# Editing a Minibinder Against an SRPBCC Family Protein

The target is an SRPBCC family protein from Actinoalloteichus.

Target sequence: MEHQRRTTDPRDLAPPPEAGTLGLGDDGAWQILFRRHLAHPIDRVWAALSQPEHQREWLPGVRIEVRPGGSVLFDFGDEGSAEGTVAVVEAPTLLEHSWCWSDEPPSTVRWELATAADGGTELVLRHRAVDQGPAADFAVGWHGILDGLRAHLDGGTASTDHAALDVWYRAAAARS

Starting minibinder: MSKEQFPASMYYFMFMKRKYKIRKLKKLIKENPGSEKVEELKKELAEAIADFIELKIEYKIKVEEEKKAQ

Nothing here is measured: the structures are predicted, and the effect of each edit is inferred from how well a computation rates the resulting interface.

## Y12F/L55M/Q70V

What if Y12, in the binder's first helix, loses only its hydroxyl, while L55M changes the second helix and Q70V the C-terminal tail? Y12 lies against the target's D137, V140, H162 and D166. L55 touches the target's E79, and Q70 only grazes A158 and S159.

The edit is expected to reduce affinity, so the starting design remains the working design. F12 and M55 keep the contacts of the residues they replace, and V70 merely brushes the target's T157. Elsewhere, the binder's Y20 loses P105, D131 and P134. Losing a polar hydroxyl near charged target residues may contribute, but three edits came together and the contacts do not single one out.

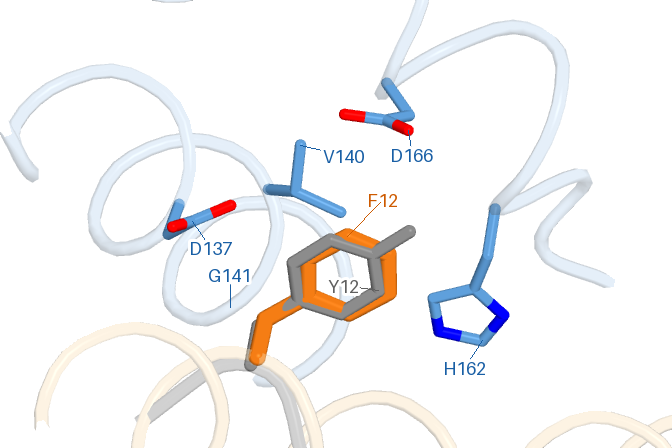
Close-up of Y12F, with the old side chain in gray, the new one in orange and the target's D137, V140, G141, H162 and D166 in blue. Here and below, any dashes link polar atoms that lie close in one sampled model; the discussion ignores those that don't recur across predictions.

## F13M/K17R/K19Y

Can three neighbors on helix 1 change at once? F13 sits among the target's F76, W99, F138, G141, W142 and I145. K17 forms a salt bridge with E79, hydrogen-bonds to that residue's backbone and lies against W101 and S102. K19 pairs with the target's D137.

The prediction is a large loss, and the edit is dropped. The binder can no longer be placed reliably on the target, so there are no new contacts to interpret. One plausible contributor is K19Y, which removes a positive charge facing an aspartate, though the edits cannot be separated.

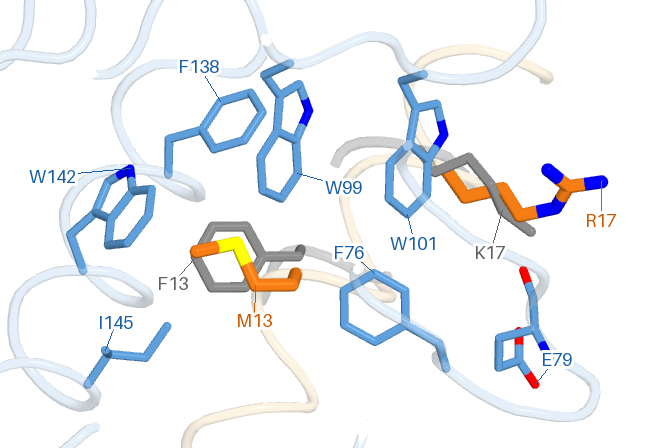
Close-up of F13M and K17R with the target's F76, E79, W99, W101, F138, W142 and I145.

## S9Q/K19S/R23K

How much do the polar and charged residues along helix 1 matter? S9 touches the target's G144 and hydrogen-bonds to H162 through both its side chain and its backbone. K19 and R23 form salt bridges with the target's D137 and D131.

Affinity is expected to fall sharply, and the working design stays as it was. Q9 reaches G144, I145 and H162 but has neither hydrogen bond. S19 only skims D137, and K23 finds no lasting partner. The binder's K3 gains a salt bridge with E79, while Y20 loses D131 and P134. The likeliest reason is the loss of two charge pairs with target aspartates, although S9Q may share the blame.

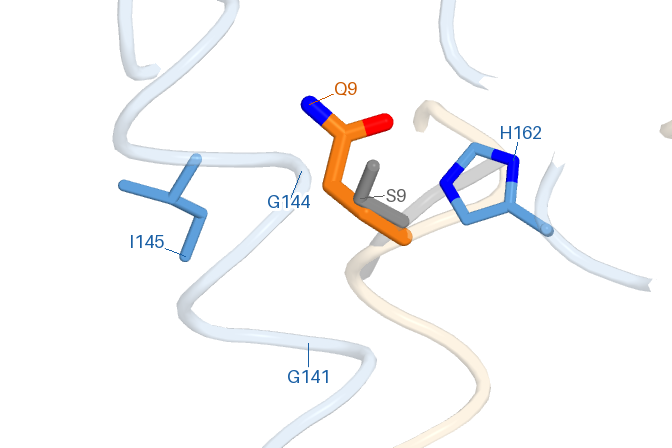
Close-up of S9Q with the target's G141, G144, I145 and H162.

## Y12Q

What does position 12 do when it changes alone? Y12 still rests on the target's D137, V140, H162 and D166, and glutamine offers a polar side chain without a ring.

This single edit brings a large predicted loss, and Y12 stays. Q12 touches only V140 and G141. The binder's S9 loses its side-chain hydrogen bond to H162, and Y20 loses P105 and D131; a new salt bridge from K3 to E79 does not make up for this. Glutamine probably covers too little of the surface that the larger aromatic ring reaches.

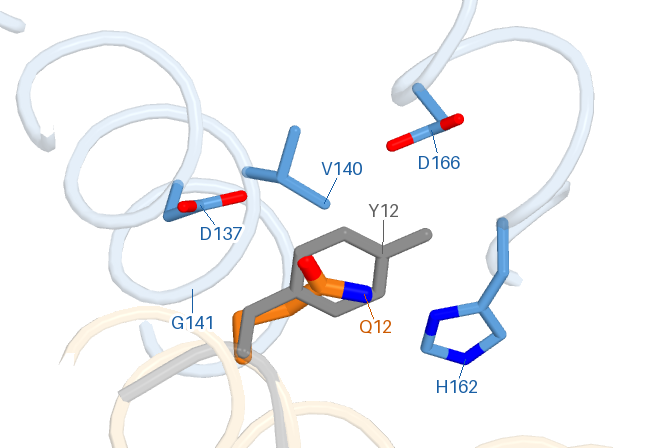
Close-up of Y12Q with the target's D137, V140, G141, H162 and D166.

## K17H

Should K17 give up its salt bridge with the target's E79? This helix 1 lysine also hydrogen-bonds to E79's backbone and lies along W101 and S102. Histidine is shorter and carries a ring.

This edit is expected to enhance affinity, and K17H joins the working design. H17 leaves E79 and hydrogen-bonds to the target's W101 and E104, while also resting on W101. The binder's M10 gains L59, though Y20 loses D131 and P134. An aromatic ring beside a tryptophan is probably a better match here than a long charged chain, and the binder's R18 still provides a positive charge for E79.

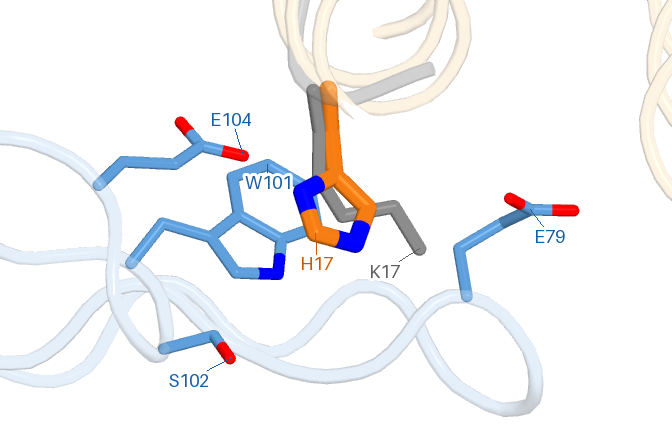
Close-up of K17H with the target's E79, W101, S102 and E104.

## Y59I

Does a residue at the rim of the interface matter? Y59, on helix 2, makes only slight contact with the target's H162 and A163, and here it alone becomes isoleucine.

A large loss is predicted, and Y59 is kept. I59 has no steady contact with the target. Around it, the binder's S9 gains G141, M16 gains E104 and Y20 regains D131, while M1 loses G61, M10 loses L59 and L55 loses E79. These modest trades do not explain so large a drop.

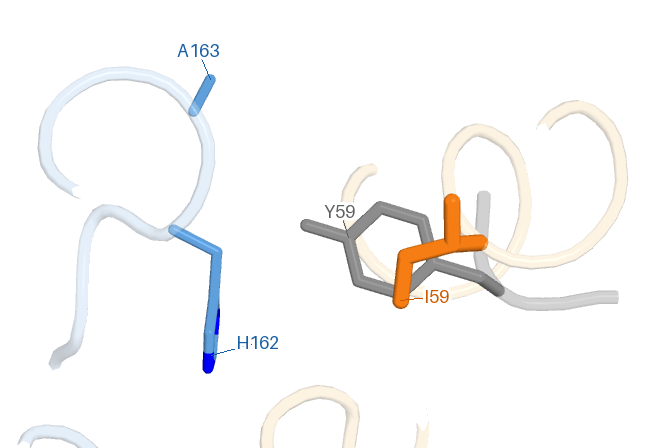
Close-up of Y59I with the target's H162 and A163.

## M10Q/R18Q/R23V

What if helix 1 loses one greasy side chain and two positive charges? M10 touches the target's L59, F76 and I145, R18 forms a salt bridge with E79, and R23 lies loosely near D131.

The computation expects much weaker binding, and none of the three edits is carried forward. The binder's position on the target becomes too uncertain for its contacts to be read. A reasonable inference is that removing two positive charges opposite acidic target residues hurts, but M10Q changes at the same time.

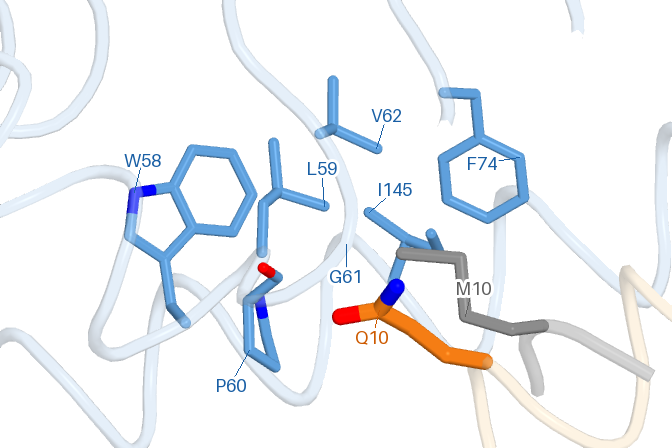
Close-up of M10Q with the target's W58, L59, P60, G61, V62, F74 and I145.

## M10Y/M16I/K62Q

Could M10 and M16, both on helix 1, give way to an aromatic and a branched side chain? M10 meets the target's L59, F76 and I145; M16 meets P134, D137 and F138. K62, on helix 2, has no steady contact with the target.

Together they give a predicted gain, and all three enter the working design. Y10 hydrogen-bonds to the backbone of the target's P60 and touches P60, V62, F76 and I145. I16 keeps its earlier contacts and adds E104, while Q62 remains free of the target. The binder's S9 gains G141, Y20 a hydrogen bond to D131, and Y59 firmer contact with H162. In exchange, M1 loses G61, F6 loses D75 and H17 loses its hydrogen bond to E104. Tyrosine probably suits this site because it combines a ring with a polar group, though M16I may contribute too.

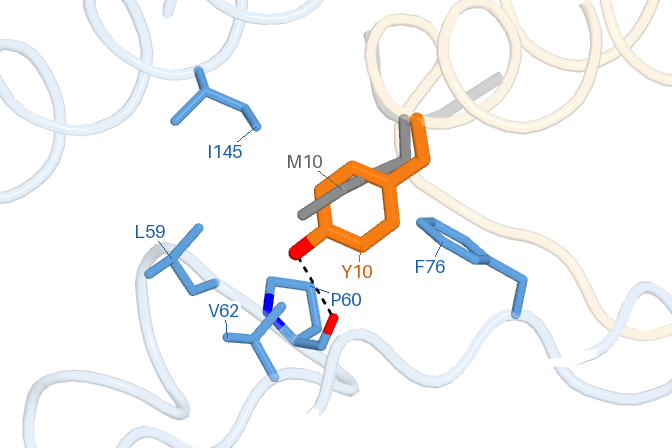
Close-up of M10Y with the target's L59, P60, V62, F76 and I145.

## Y12E/F13L/L55I

Can position 12 carry a negative charge while its neighbor F13 shrinks to leucine? Y12 touches the target's D137, V140, H162 and D166, and F13 touches F76, W99, F138, G141, W142 and I145. L55, on helix 2, has touched E79.

The predicted loss is large, and the working design does not change. The binder settles in a different pose. There, E12 hydrogen-bonds to the target's H162 and touches G144 and I145, L13 meets L59, G61 and F76, and I55 has no steady partner. Glutamate would be repelled by D137 and D166 in the original pose, which may help explain the shift.

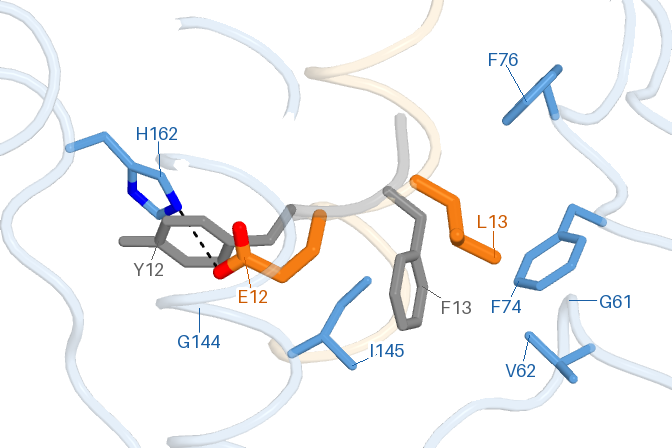
Close-up of F13L and Y12E, with the old binder laid onto the new pose, and the target's G61, V62, F74, F76, G144, I145 and H162.

## Q5D

Does a charge matter where the binder does not meet the target? Q5 sits in the N-terminal loop with no steady contact, and it alone becomes aspartate.

Predicted affinity is essentially unchanged, and the working design keeps Q5. D5 has no steady contact either. The binder's H17 regains E104, with both a hydrogen bond and closer contact, while I16 loses that residue. A position this far from the target probably has little direct influence.

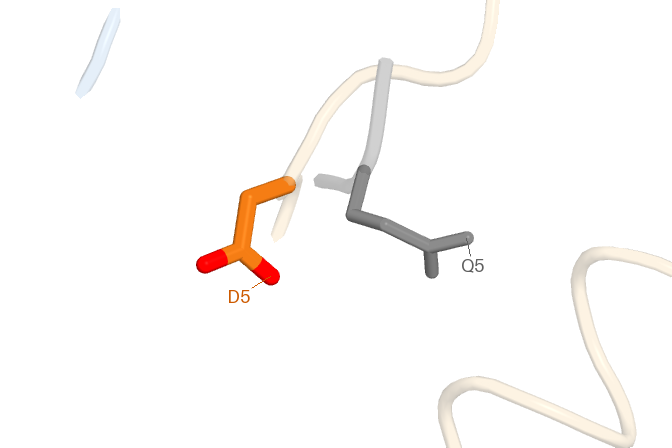
Close-up of Q5D, where no target residue is close enough to be drawn.

## S9A/I16V/D51H

Can helix 1 be trimmed at two places? S9 touches the target's G141 and G144 and hydrogen-bonds to H162 through side chain and backbone. I16 touches E104, P134, D137 and F138. D51, on helix 2, has no steady contact with the target.

The computation sees no real difference, and the edits are left out. A9 keeps both glycines and the backbone hydrogen bond, V16 keeps all four of its neighbors, and H51 stays clear of the target. The binder's H17 gains a backbone hydrogen bond to E104, and R23 a salt bridge with D131. Valine is close to isoleucine in size and greasiness, which fits the level result.

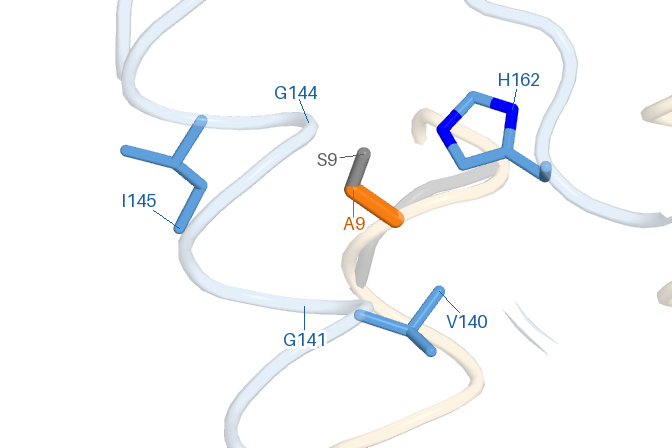
Close-up of S9A, from the design that also carries I16V and D51H, with the target's V140, G141, G144, I145 and H162.

## S9A

And if S9A stands alone? The serine's hydroxyl is the part at stake, since it supplies the side-chain hydrogen bond to the target's H162.

Again the predicted affinity is about level, and S9 remains. A9 still lies against the target's G141 and G144, but neither hydrogen bond to H162 appears. The side-chain bond therefore seems to add little, while a small residue continues to suit the space beside two glycines.

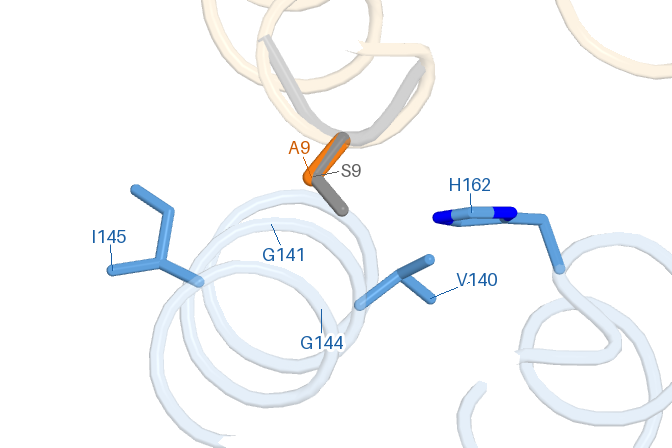
Close-up of S9A as a lone edit, with the target's V140, G141, G144, I145 and H162.

## P7R/S9R/F13W

Is there room for larger side chains along this face? P7, in the N-terminal loop, touches the target's P60. S9 lies by G141 and G144 and hydrogen-bonds to H162, and F13 fills a site lined by F76, W99, F138, G141, W142 and I145.

The edit is expected to reduce affinity severely, and it goes no further. The binder loses any dependable placement, so the new side chains have no contacts worth reading. Arginine may simply be too large for the tight space that S9 occupies, but the other two edits could be equally responsible.

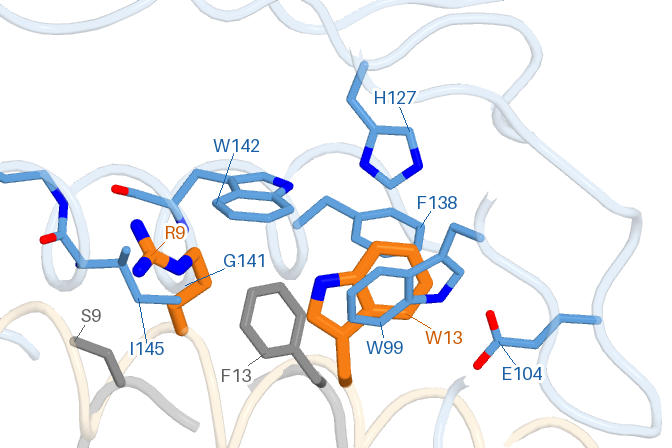
Close-up of F13W and S9R, with the variant laid onto the earlier design's pose, and the target's W99, E104, H127, F138, G141, W142, I145 and L146.

## A8Q/Y12H/Y59N

Would histidine, which helps at position 17, also serve at position 12? Y12 touches the target's D137, V140, H162 and D166. A8Q, on helix 1, and Y59N, on helix 2, come with it, and both original residues touch H162.

A predicted loss follows, plain but not among the largest, and the working design stands. H12 hydrogen-bonds to D137 and keeps V140 and D166 but leaves H162. Q8 still touches H162, while N59 has no steady contact. The binder's I16 loses E104 and Q70 loses S159. Swapping two tyrosines for smaller side chains probably thins the cover over H162.

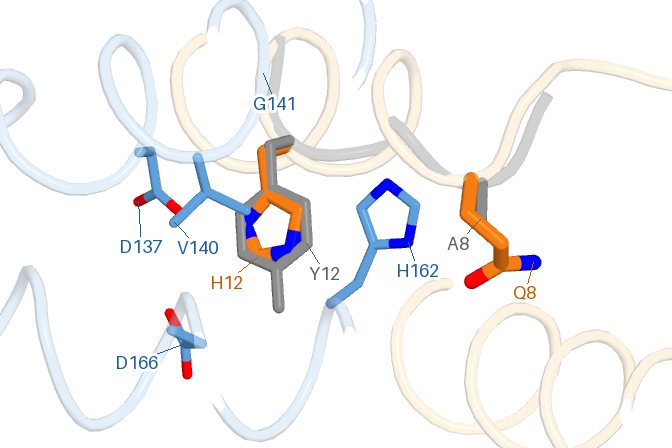
Close-up of Y12H and A8Q with the target's D137, V140, G141, H162 and D166.

## F6K/Y12R/H17N

The target's surface has many acids, so do more positive charges help? F6, in the N-terminal loop, touches F76. Y12 touches D137, V140, H162 and D166, and H17 hydrogen-bonds to W101 and rests on it.

Affinity is expected to drop a great deal, and all three edits are set aside. The pose changes. K6 forms salt bridges with the target's D137 and D166 but sits near the like charge of R170. R12 pairs with E104 and touches F76 and W101, while N17 hydrogen-bonds to H162 and lies against it. New charge pairs apparently do not compensate for three lost aromatic side chains.

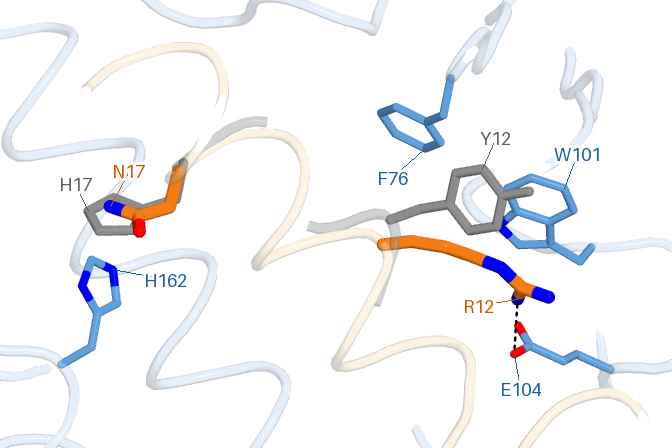
Close-up of Y12R and H17N, with the old binder laid onto the new pose, and the target's F76, W101, E104 and H162.

## F13I/I16Y/Y20M

What if the aromatic residues of helix 1 are redistributed? F13 touches the target's F76, W99, F138, G141, W142 and I145. I16 touches E104, P134, D137 and F138. Y20 touches D103, E104, P105 and P134 and hydrogen-bonds to D131.

Predicted affinity improves, and all three edits join the working design. I13 keeps F76, W99 and F138 but gives up the other three. Y16 hydrogen-bonds to the backbone of D131 and touches D131, P134, A135 and F138. M20 rests on E104, D131 and P134. The binder's F15 gains D137, and H17 moves its hydrogen bond from W101 to W99, which it now also touches. A8 loses H162 and Q70 loses S159. Y16, with a ring and a polar group, probably helps offset what positions 13 and 20 give up, but the three edits are not tested apart.

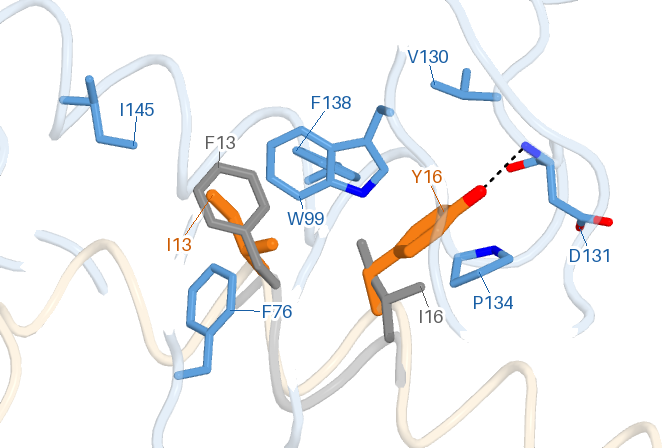
Close-up of F13I and I16Y with the target's F76, W99, V130, D131, P134, F138 and I145.

## F6R/A8L/Y16K

Can Y16 become a lysine, with F6R in the loop and A8L at the start of helix 1? Y16 hydrogen-bonds to D131's backbone and touches D131, P134, A135 and F138. F6 touches the target's F76, and A8 only grazes H162.

The result is a large predicted loss, and the working design is retained. No trustworthy placement of the binder emerges. Replacing two aromatic side chains with charged ones probably weakens the greasy contacts with F76 and F138, though A8L cannot be ruled out as a cause.

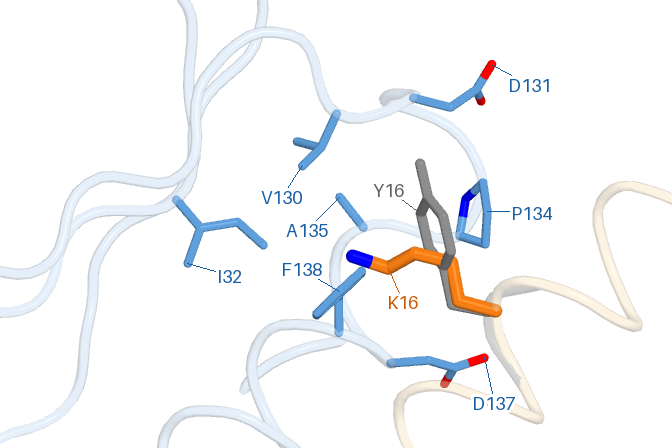
Close-up of Y16K, with the variant laid onto the earlier design's pose, and the target's I32, V130, D131, P134, A135, D137 and F138.

## E4M/S9W/Y16G

What if the bulk moves from position 16 to position 9? S9 touches the target's G141 and G144 and hydrogen-bonds to H162. Y16 touches D131, P134, A135 and F138 and hydrogen-bonds to D131's backbone. E4, in the N-terminal loop, scarcely meets G77.

Much weaker binding is predicted, and none of these edits is kept. W9 finds V62, F74, F76, G141 and I145 but loses H162. G16 only skims P134, D137 and F138, and M4 has no steady contact. The binder's F6 loses F76, P7 loses P60, and Y10 moves its hydrogen bond from the backbone of P60 to that of F76. A8 gains H162 and H17 gains F138. Glycine has no side chain to replace what Y16 provides, which is one likely cause among three edits.

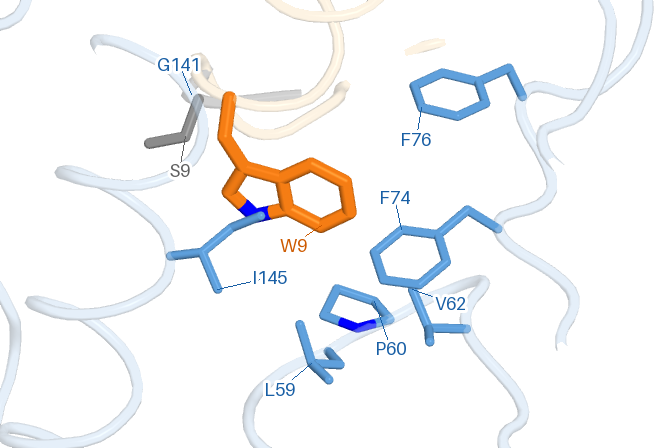
Close-up of S9W with the target's L59, P60, V62, F74, F76, G141 and I145.

## The Design That Stands at the End

The best design carries M10Y, F13I, M16Y, K17H, Y20M and K62Q relative to the start, and its predicted affinity is far better.

Final minibinder: MSKEQFPASYYYIMFYHRKMKIRKLKKLIKENPGSEKVEELKKELAEAIADFIELKIEYKIQVEEEKKAQ

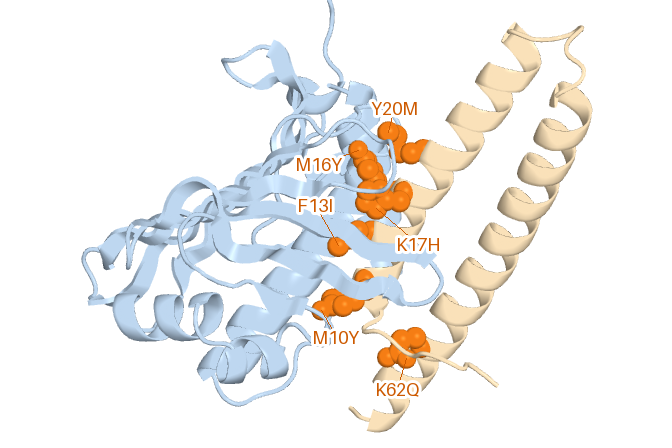
The whole final complex, with the target in pale blue, the binder in pale orange and the side chains that differ from the start as orange spheres.

## What This Target Wants From a Binder

The predictions favor a first helix that combines rings, greasy side chains and positive charges, each in its own place. Position 12 is the clearest case: tyrosine spans D137, V140, H162 and D166, and every replacement tried comes with a loss. Only glutamine was tested there alone, and its loss is large.

Position 17 favors histidine beside W99, W101 and E104, a gain seen in isolation. Tyrosine at 10 and 16 can meet greasy surface and hydrogen-bond to the target's backbone, but both arrived in groups, so their individual shares are unknown. Position 13 accepts phenylalanine or isoleucine, while methionine, leucine and tryptophan appear only in losing groups.

Position 9 should stay small: alanine matches serine, whereas glutamine, arginine and tryptophan all appear in large losses. Positive charges at 18, 19 and 23 face E79, D137 and D131, and the groups that remove or alter them lose, though none was tested alone. Y59 is worth keeping even though its contacts do not explain why.

What to avoid, then, is bulk at position 9, a charged residue in place of Y12 and, more tentatively, a charged one in place of F6 or Y16. Positions that do not meet the target, such as 5, offer little to gain.